# Designing a minibinder against an LEA-2 domain protein

The target was the late embryogenesis abundant protein LEA-2 subgroup domain-containing protein from Phnomibacter, possibly represented by just one of its domains.

Target sequence: MQKLVNIATLLLLLTACKAPQALQYNSIGAIQVQSIDMQTTDGIVDISFYNPNAFEVQLNRVEAVLSINNQPAGKANMDTLIAMTGLTNSTLPVRIQLNNQLLLGQSMQLLLGGSIPYQIEGFAMAGKKKPRWKIPFSQQGAFTRQMLEKLFR

Starting binder sequence: GLKEFIDAIKRVQPNATVTPQPKGKGVAEAYRIGLPDLDLAIEIDIFKDGRSIISILNKDDELQLQFQPKDEEAADVAYLYVYNIVAILSA

Co-folded model of the target and the binder:
Amino acid sequence: MQKLVNIATLLLLLTACKAPQALQYNSIGAIQVQSIDMQTTDGIVDISFYNPNAFEVQLNRVEAVLSINNQPAGKANMDTLIAMTGLTNSTLPVRIQLNNQLLLGQSMQLLLGGSIPYQIEGFAMAGKKKPRWKIPFSQQGAFTRQMLEKLFR
Amino acid sequence: GLKEFIDAIKRVQPNATVTPQPKGKGVAEAYRIGLPDLDLAIEIDIFKDGRSIISILNKDDELQLQFQPKDEEAADVAYLYVYNIVAILSA
């Protein structure tokens, strides 16, 4: 009885380790367009995240594709190594590349009070000591006028 | 162009104001377009060399979006982006 209880207690302790928590989005800063031509708009945006873990998270590489109405409309990337201190906010400099015709062509749906379906798919390289883990992410939703209003507040 | 852009903004924002601004170094034209119904402003600097800076500012004059087109063709794309944003917010 005593030996079985001790083994069960040890196994329970091994399973009690806290899993790493996902980074939490805080806010998006101003979009500073670096170059623009007839086809493409390239810019940089600072995105703020909170690290809810007590440990530092190393983040090196983010690559994402934005799709609107199931058409690729933009890309985002970050190749800067960011050490995100535990229990602290950090700012990620994200480079964006946008397809002008696809984005400008969506105005009518928002003007008529509708929404624009979007998908964001990509990955980040992250880790505690080194950014060794490729963490895929996928987000989908609908752009609304209310979301645009929040961007300009 | 700039005139067409201002006219379009006034069409969707009848209370918009257009105020000439002090010209910085190398600036040929400078304007501020106030959008009181949206609590936004648009600032435009057009440089003598053909570059421009087009900015959207919030009620506290904090930068929200900025374009730096290298020529008039690129500026027209930036104007279209800003017009579409203002039109959607006005709907």

All structures and binding effects described here were predicted by computation, and none is an experimental finding.

## The paired strands

The first design carried the binder mutation Q66->R, and its predicted binding outlook was positive. Position 66 lay in the binder's strand 5, where glutamine and arginine alike made backbone hydrogen bonds with target I31 and V33. Nearby, binder L63 gained packing against target Q32, which may have helped, although arginine made no new contact of its own. The mutation was kept, and this design became the incumbent, the best so far and the basis for further mutations.

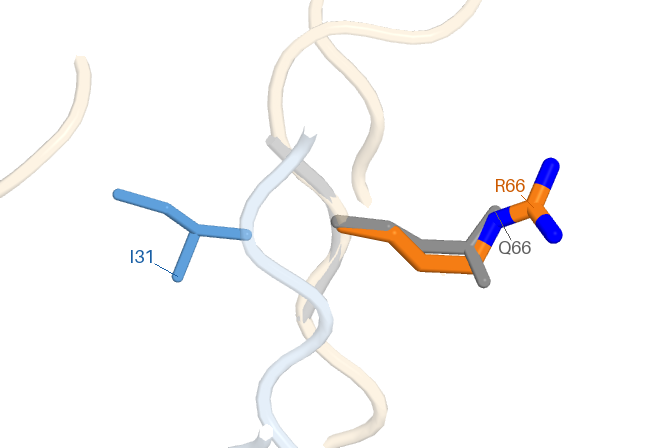
Q66->R beside target I31, with the old side chain in gray, the new one in orange and target residues in blue. Throughout, dashed lines are the polar contacts of just the one model drawn; the description keeps to bonds found in a majority of the models.

R66->G made predicted binding weaker. The backbone bonds to target I31 and V33 survived, so the contacts did not explain the decline. Glycine allows the backbone much more freedom than arginine or glutamine, and it may have made the strand more costly to hold in its pairing shape. R66 stayed.

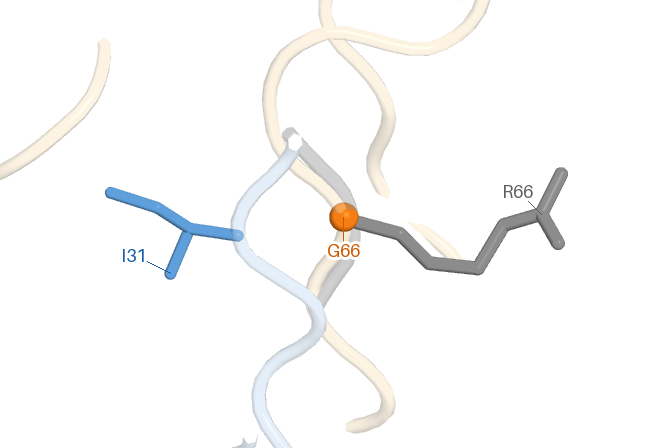
R66->G beside target I31.

## Helix 2 and its neighbours

The prediction placed L40->I/F67->L/E73->F/L80->V below the incumbent. In binder strand 3, L40 had packed against target F152, whereas isoleucine only grazed F152 and R153. In strand 5, F67 had reached both target V33 and I36, but the smaller leucine reached only V33. The new residues at 73 and 80, in helix 2, kept their respective contacts with target M38 and L104.

Binder L38 gained a backbone hydrogen bond with target R153 and binder A91 settled against target L111, while the contact between binder L63 and target Q32 disappeared. Thinner hydrophobic packing was a plausible cause of the decline, but no single mutation could be blamed.

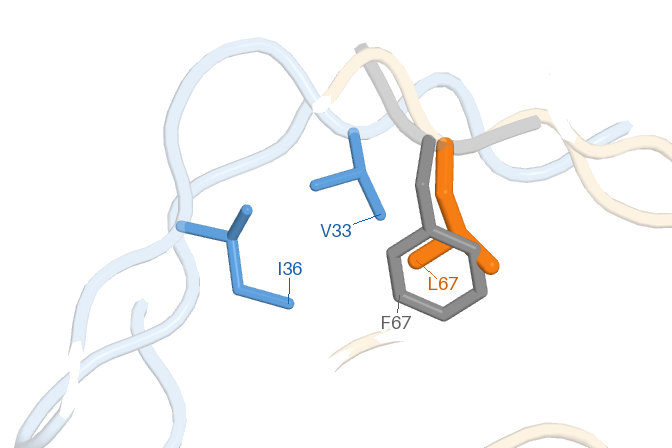
F67->L with target V33 and I36.

In the next design, L65->V/A74->R/V77->A/A91->M lowered predicted binding. Valine at 65 still met target I31 and F152. In helix 2, arginine at 74 added target D37 to its contact with I36, while alanine at 77 kept target I36 and M38 but exchanged N100 for D37. Methionine at the binder's C terminus packed on target L111 and R145, which alanine had only brushed.

Elsewhere, binder N84 shifted its packing from target S107 to L104, and binder L63 and E73 lost their partners. Shortening the side chains at 65 and 77 may have cost more than the added contacts returned.

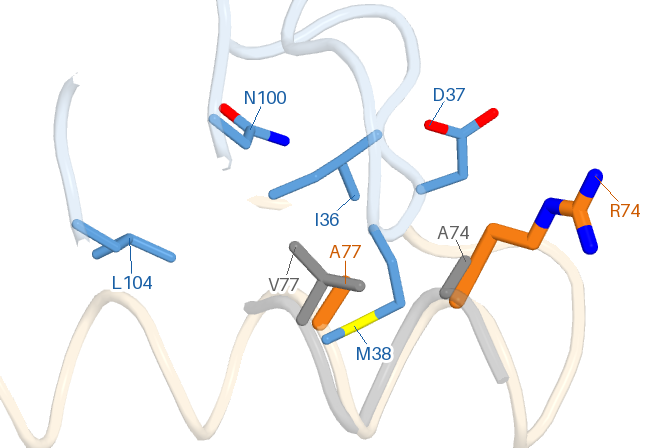
V77->A and A74->R with target I36, D37, M38, N100 and L104.

Introducing E73->K/Y81->W/N84->V/A87->D, all in helix 2, gave no clear shift in predicted binding. Lysine at 73 let go of target M38. Y81 had packed on target I36, N100 and L104 and hydrogen-bonded to N100; tryptophan kept the latter two partners, traded I36 for L103 and added a hydrogen bond to target T41. Valine at 84, unable to form a side-chain hydrogen bond, left target S107 for L104. Aspartate at 87 made fuller contact with target L111, and binder V77 picked up target D37. Gains and losses may have cancelled, and the incumbent was retained.

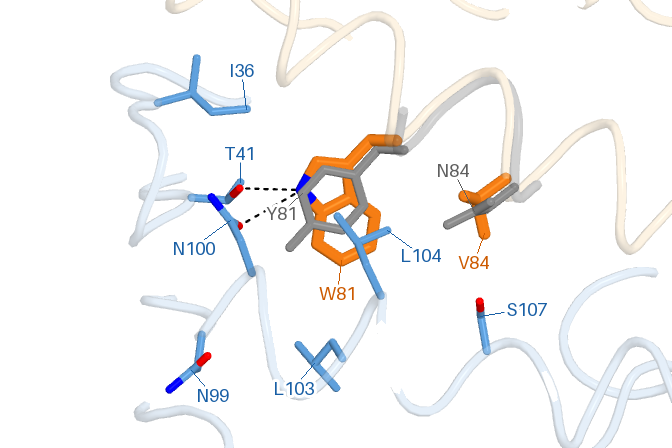
Y81->W and N84->V with target I36, T41, N99, N100, L103, L104 and S107.

For N58->R/F67->M/A78->P/I85->T, the predicted outlook was negative. The loop residue at 58 went from skimming target R153 to packing on F152. Methionine at 67 preserved the contacts with target V33 and I36, proline at 78 moved against I36, and threonine at 85 still touched target F152. Binder K70 gained backbone pairing with target I36 and packing on D37, and binder A74 moved from I36 to D37. However, binder L65 lost target F152 and binder L63 lost target Q32.

Proline tends to strain a helix, and threonine brought a hydroxyl to a hydrophobic patch. Either could have contributed, but neither was tested alone.

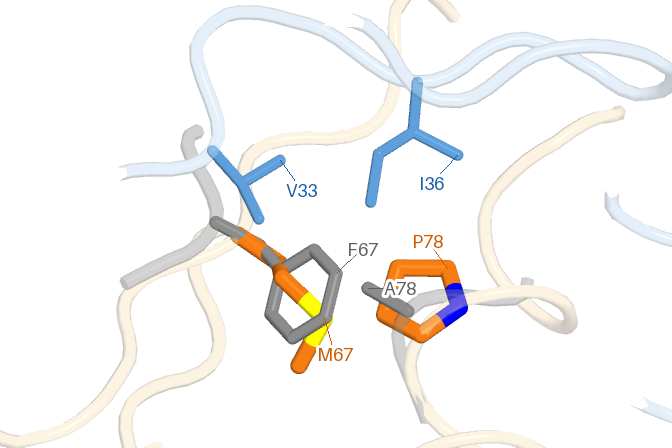
F67->M and A78->P with target V33 and I36.

## The strand edge and the outer surface

Q68->N made predicted binding weaker. Glutamine at this strand 5 position had made only marginal contact with target V33, whereas the shorter asparagine formed a hydrogen bond to its backbone. The contacts therefore offered no explanation for the decline, and an added hydrogen bond proved no guarantee of a better prediction.

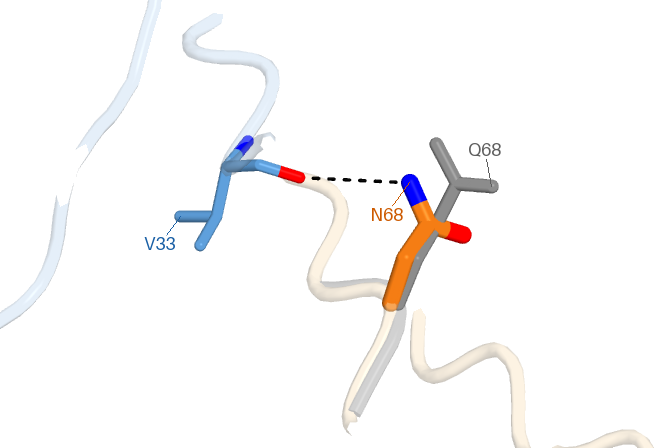
Q68->N beside target V33.

The calculation put Q64->V above the incumbent. Both residues paired through the backbone with target I31 and packed on target F152. What changed was the chemistry of that packing: a polar amide gave way to a hydrocarbon side chain, which probably suited the aromatic ring better and is also well suited to a strand. The new incumbent carried V64 and R66.

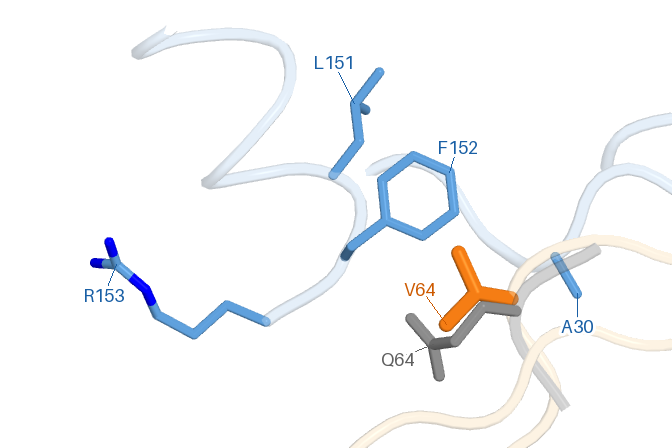
Q64->V with target A30, L151, F152 and R153.

E72->Q kept predicted binding steady. Neither residue at this helix 2 position had a lasting contact with the target, so removing the charge seemed to matter little. A backbone hydrogen bond between binder A91 and target R145 vanished without evident cost. The mutation was not kept.

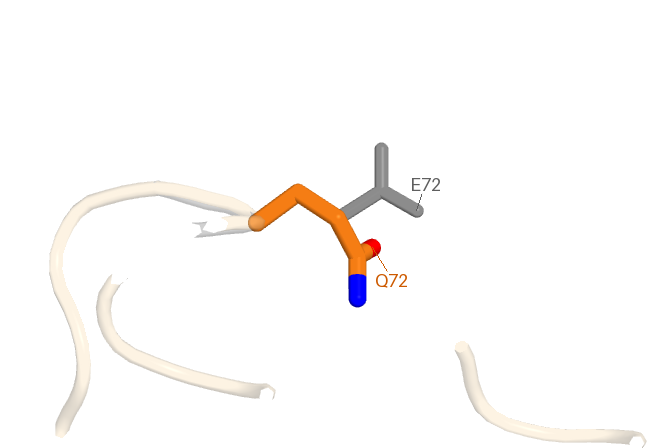
E72->Q, with no target residue near enough to be drawn.

Introducing N15->R brought no real shift in predicted binding. This loop position held no steady contact with the target as either asparagine or arginine. The bond between binder A91 and target R145 again disappeared, suggesting that it contributed little. The incumbent was unchanged.

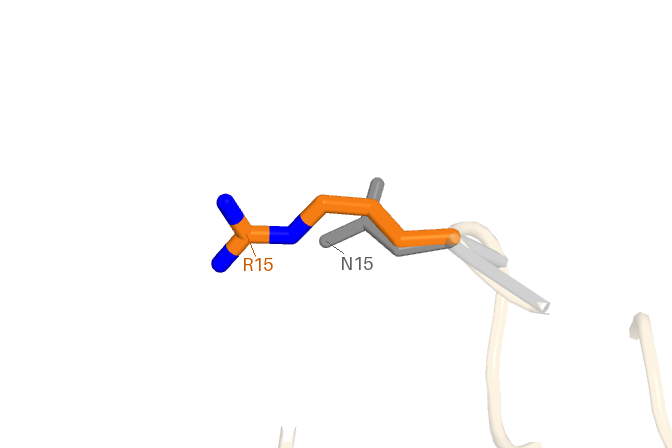
N15->R, with no target residue near enough to be drawn.

## The helical face

For I88->G, the predicted outlook was strongly negative. Near the end of helix 2, I88 had nestled among target S107, L110, L111, R145 and L148, spanning two target helices. Glycine retained only faint contact with L111, R145 and L148, and new packing between binder V77 and target N100 did not compensate. Removing the side chain probably left a largely hydrophobic pocket empty, and glycine may also have weakened the helix.

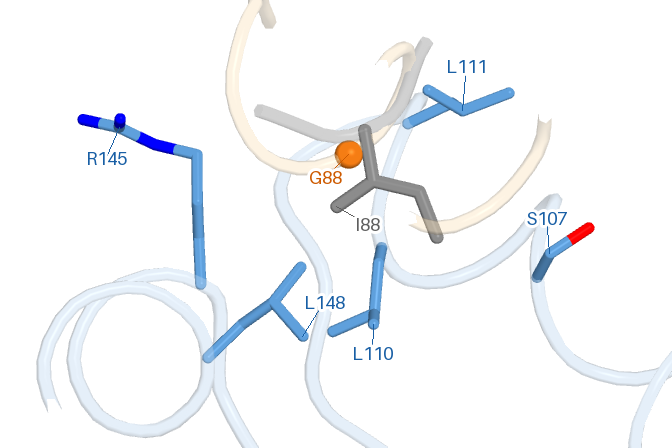
I88->G with target S107, L110, L111, R145 and L148.

N58->S/L65->K/Y81->F/N84->M made predicted binding far weaker. The complex could not be modelled with confidence, so only the former contacts could be examined. Binder N58 had hydrogen-bonded to the backbone of target R153, L65 had lain against target I31 and F152, and Y81 and N84 had hydrogen-bonded to target N100 and S107, respectively. The design put a charge into a hydrophobic site and removed polar groups from helix 2. Both were plausible liabilities, but their effects could not be separated.

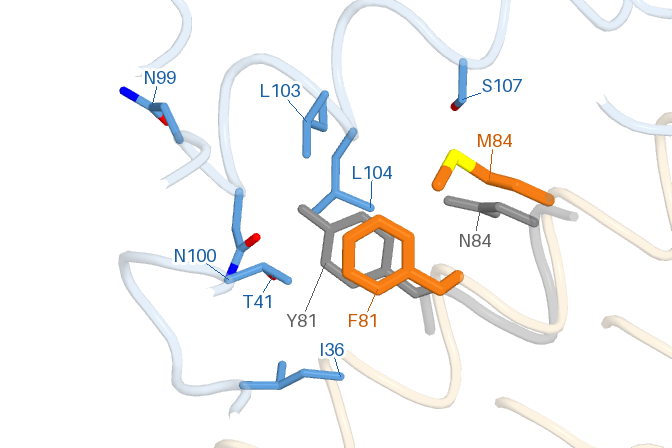
Y81->F and N84->M with target I36, T41, N99, N100, L103, L104 and S107.

The prediction placed I85->Y far below the incumbent. Isoleucine in helix 2 had packed on target F152, while tyrosine met target L148 instead. Binder L40, I56 and L89 also lost F152, although binder V77 gained target N100. These losses suggested that F152 occupied a pocket assembled from several parts of the binder, and that one bulky side chain was enough to disrupt it.

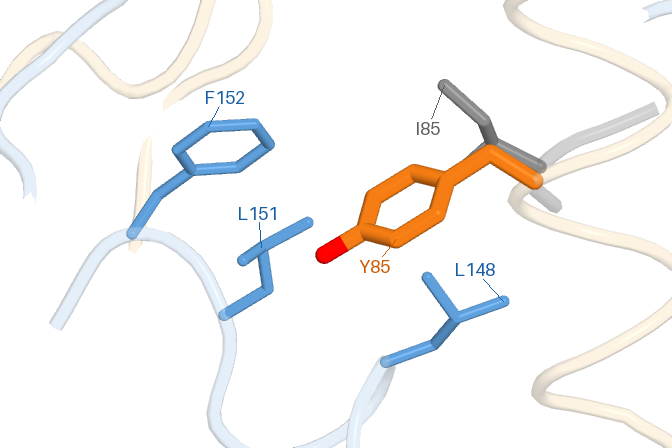
I85->Y with target L148, L151 and F152.

F67->Y/L80->F/I88->W/L89->M sharply lowered predicted binding, and no reliable arrangement of the complex emerged. All four original residues had made hydrophobic contacts: F67 with target V33 and I36, L80 with target L104, I88 with the pocket around target L110 and L111, and L89 with target L148, E149 and F152. Larger aromatic side chains may have crowded these sites, though this design could not show which mutation mattered.

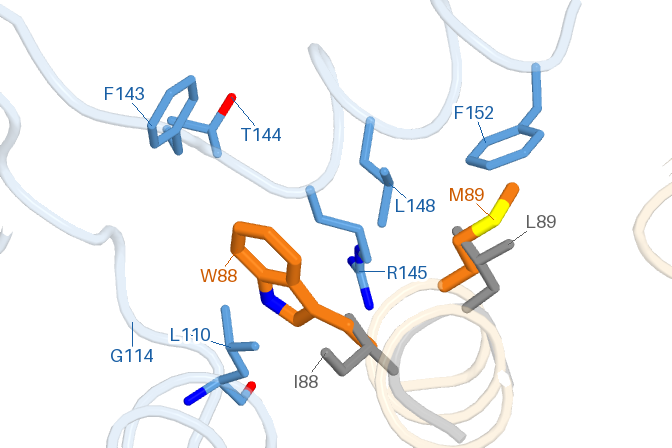
I88->W and L89->M with target L110, G114, F143, T144, R145, L148 and F152.

## Strand 5 and the periphery

Introducing Q68->F produced no appreciable shift in predicted binding. In the incumbent, position 68 paired with target V33 through its backbone, and phenylalanine preserved that bond. The ring found no packing partner on the target, which probably explained the lack of benefit. Q68 stayed.

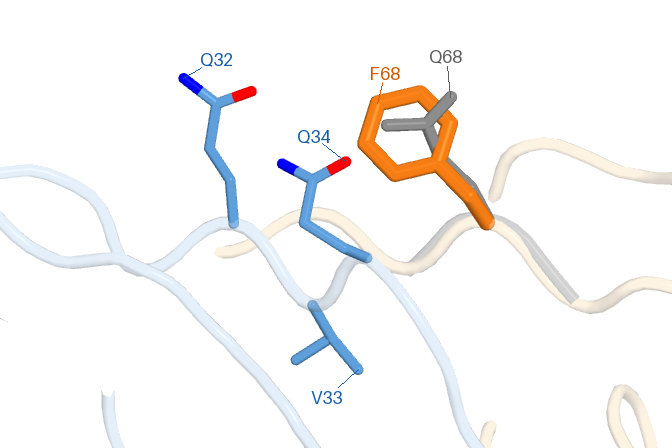
Q68->F with target Q32, V33 and Q34.

For F67->Y, the predicted outlook was strongly negative. Tyrosine still packed on target V33 and I36, so the contacts alone did not account for the loss. Its only addition was a hydroxyl, which may have been crowded or buried without a hydrogen-bond partner. This mutation could by itself have accounted for much of the decline in the earlier combination that contained it.

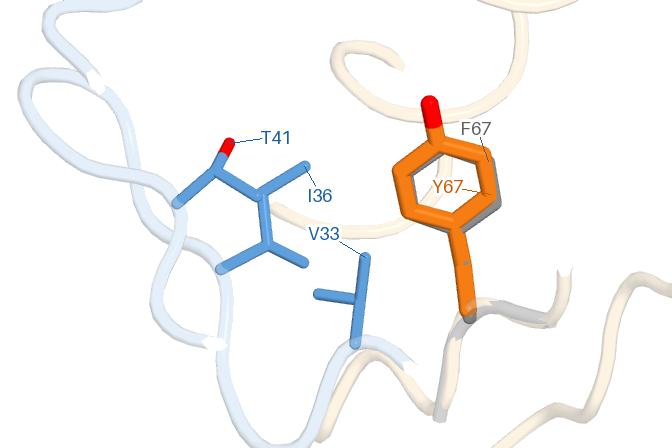
F67->Y with target V33, I36 and T41.

N15->R/V64->L/Q68->N/P69->A made predicted binding stronger. Position 15 remained out of steady contact. Leucine at 64 kept the backbone pairing with target I31 and the packing on F152. Asparagine at 68 kept its backbone pairing with target V33 and added a further hydrogen bond to that residue's main chain. Alanine at 69, like proline before it, only brushed target I36.

Leucine may have fitted F152 better, and replacing proline may have relaxed the end of the strand. Yet in earlier single-mutation designs N15->R had been neutral and Q68->N unfavorable, so the gain could be credited only to the set. All four mutations entered the new incumbent.

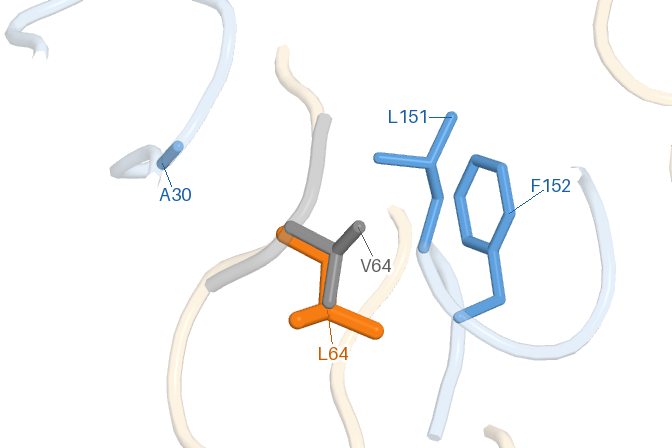
V64->L with target A30, L151 and F152.

The calculation placed Y83->F about level with the incumbent. This helix 2 position made no persistent target contact with or without its hydroxyl, consistent with the lack of effect. Y83 was retained.

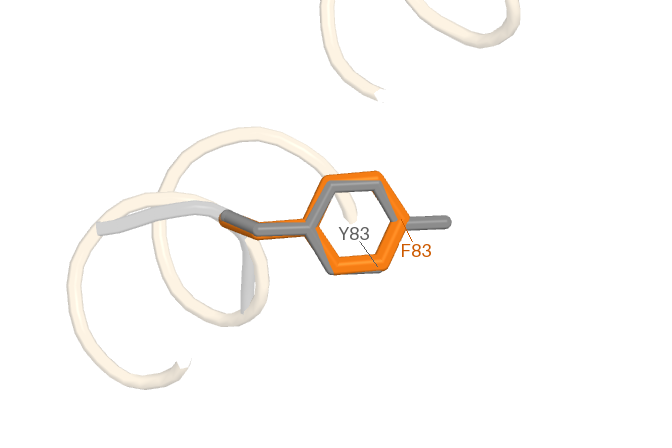
Y83->F, with no target residue near enough to be drawn.

## What this target wants from a binder

The best design overall differed from the start by N15->R/Q64->L/Q66->R/Q68->N/P69->A. It was predicted to bind far better than the starting binder, and its interface was modelled with confidence.

Final binder sequence: GLKEFIDAIKRVQPRATVTPQPKGKGVAEAYRIGLPDLDLAIEIDIFKDGRSIISILNKDDELLLRFNAKDEEAADVAYLYVYNIVAILSA

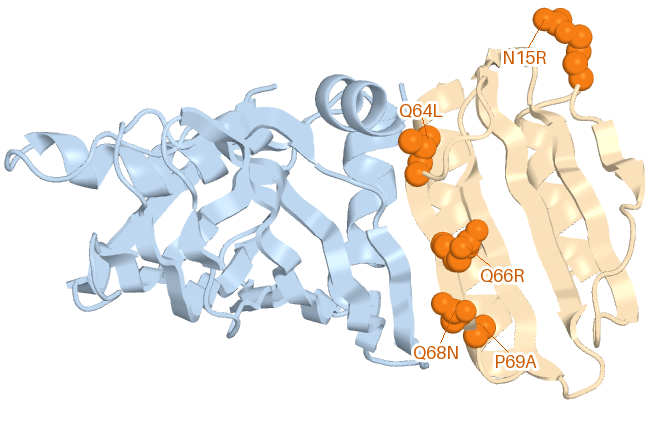
The final complex, with the target in pale blue, the binder in pale orange and side chains that differ from the start as orange spheres.

The predictions favored a binder strand that paired through positions 64, 66 and 68 with target I31 and V33. They preferred a nonpolar side chain at 64, arginine over glutamine or glycine at 66, and phenylalanine at 67 against target V33 and I36. Asparagine at 68 was favorable only as part of a combination.

They also favored a close aliphatic fit around target F152, supplied by binder I56, L64, L65, I85 and L89, with I88 filling the pocket between the target's helices. Further along helix 2, the best design kept V77 and L80 for hydrophobic packing and Y81 and N84 for hydrogen bonds to target N100 and S107, although one combination replaced the latter pair without clear cost.

The mutations that the predictions most clearly disfavored were glycine at 66 or 88 and tyrosine at 67 or 85. Single changes at 15, 72 and 83, which had no steady contact with the target, made little predicted difference.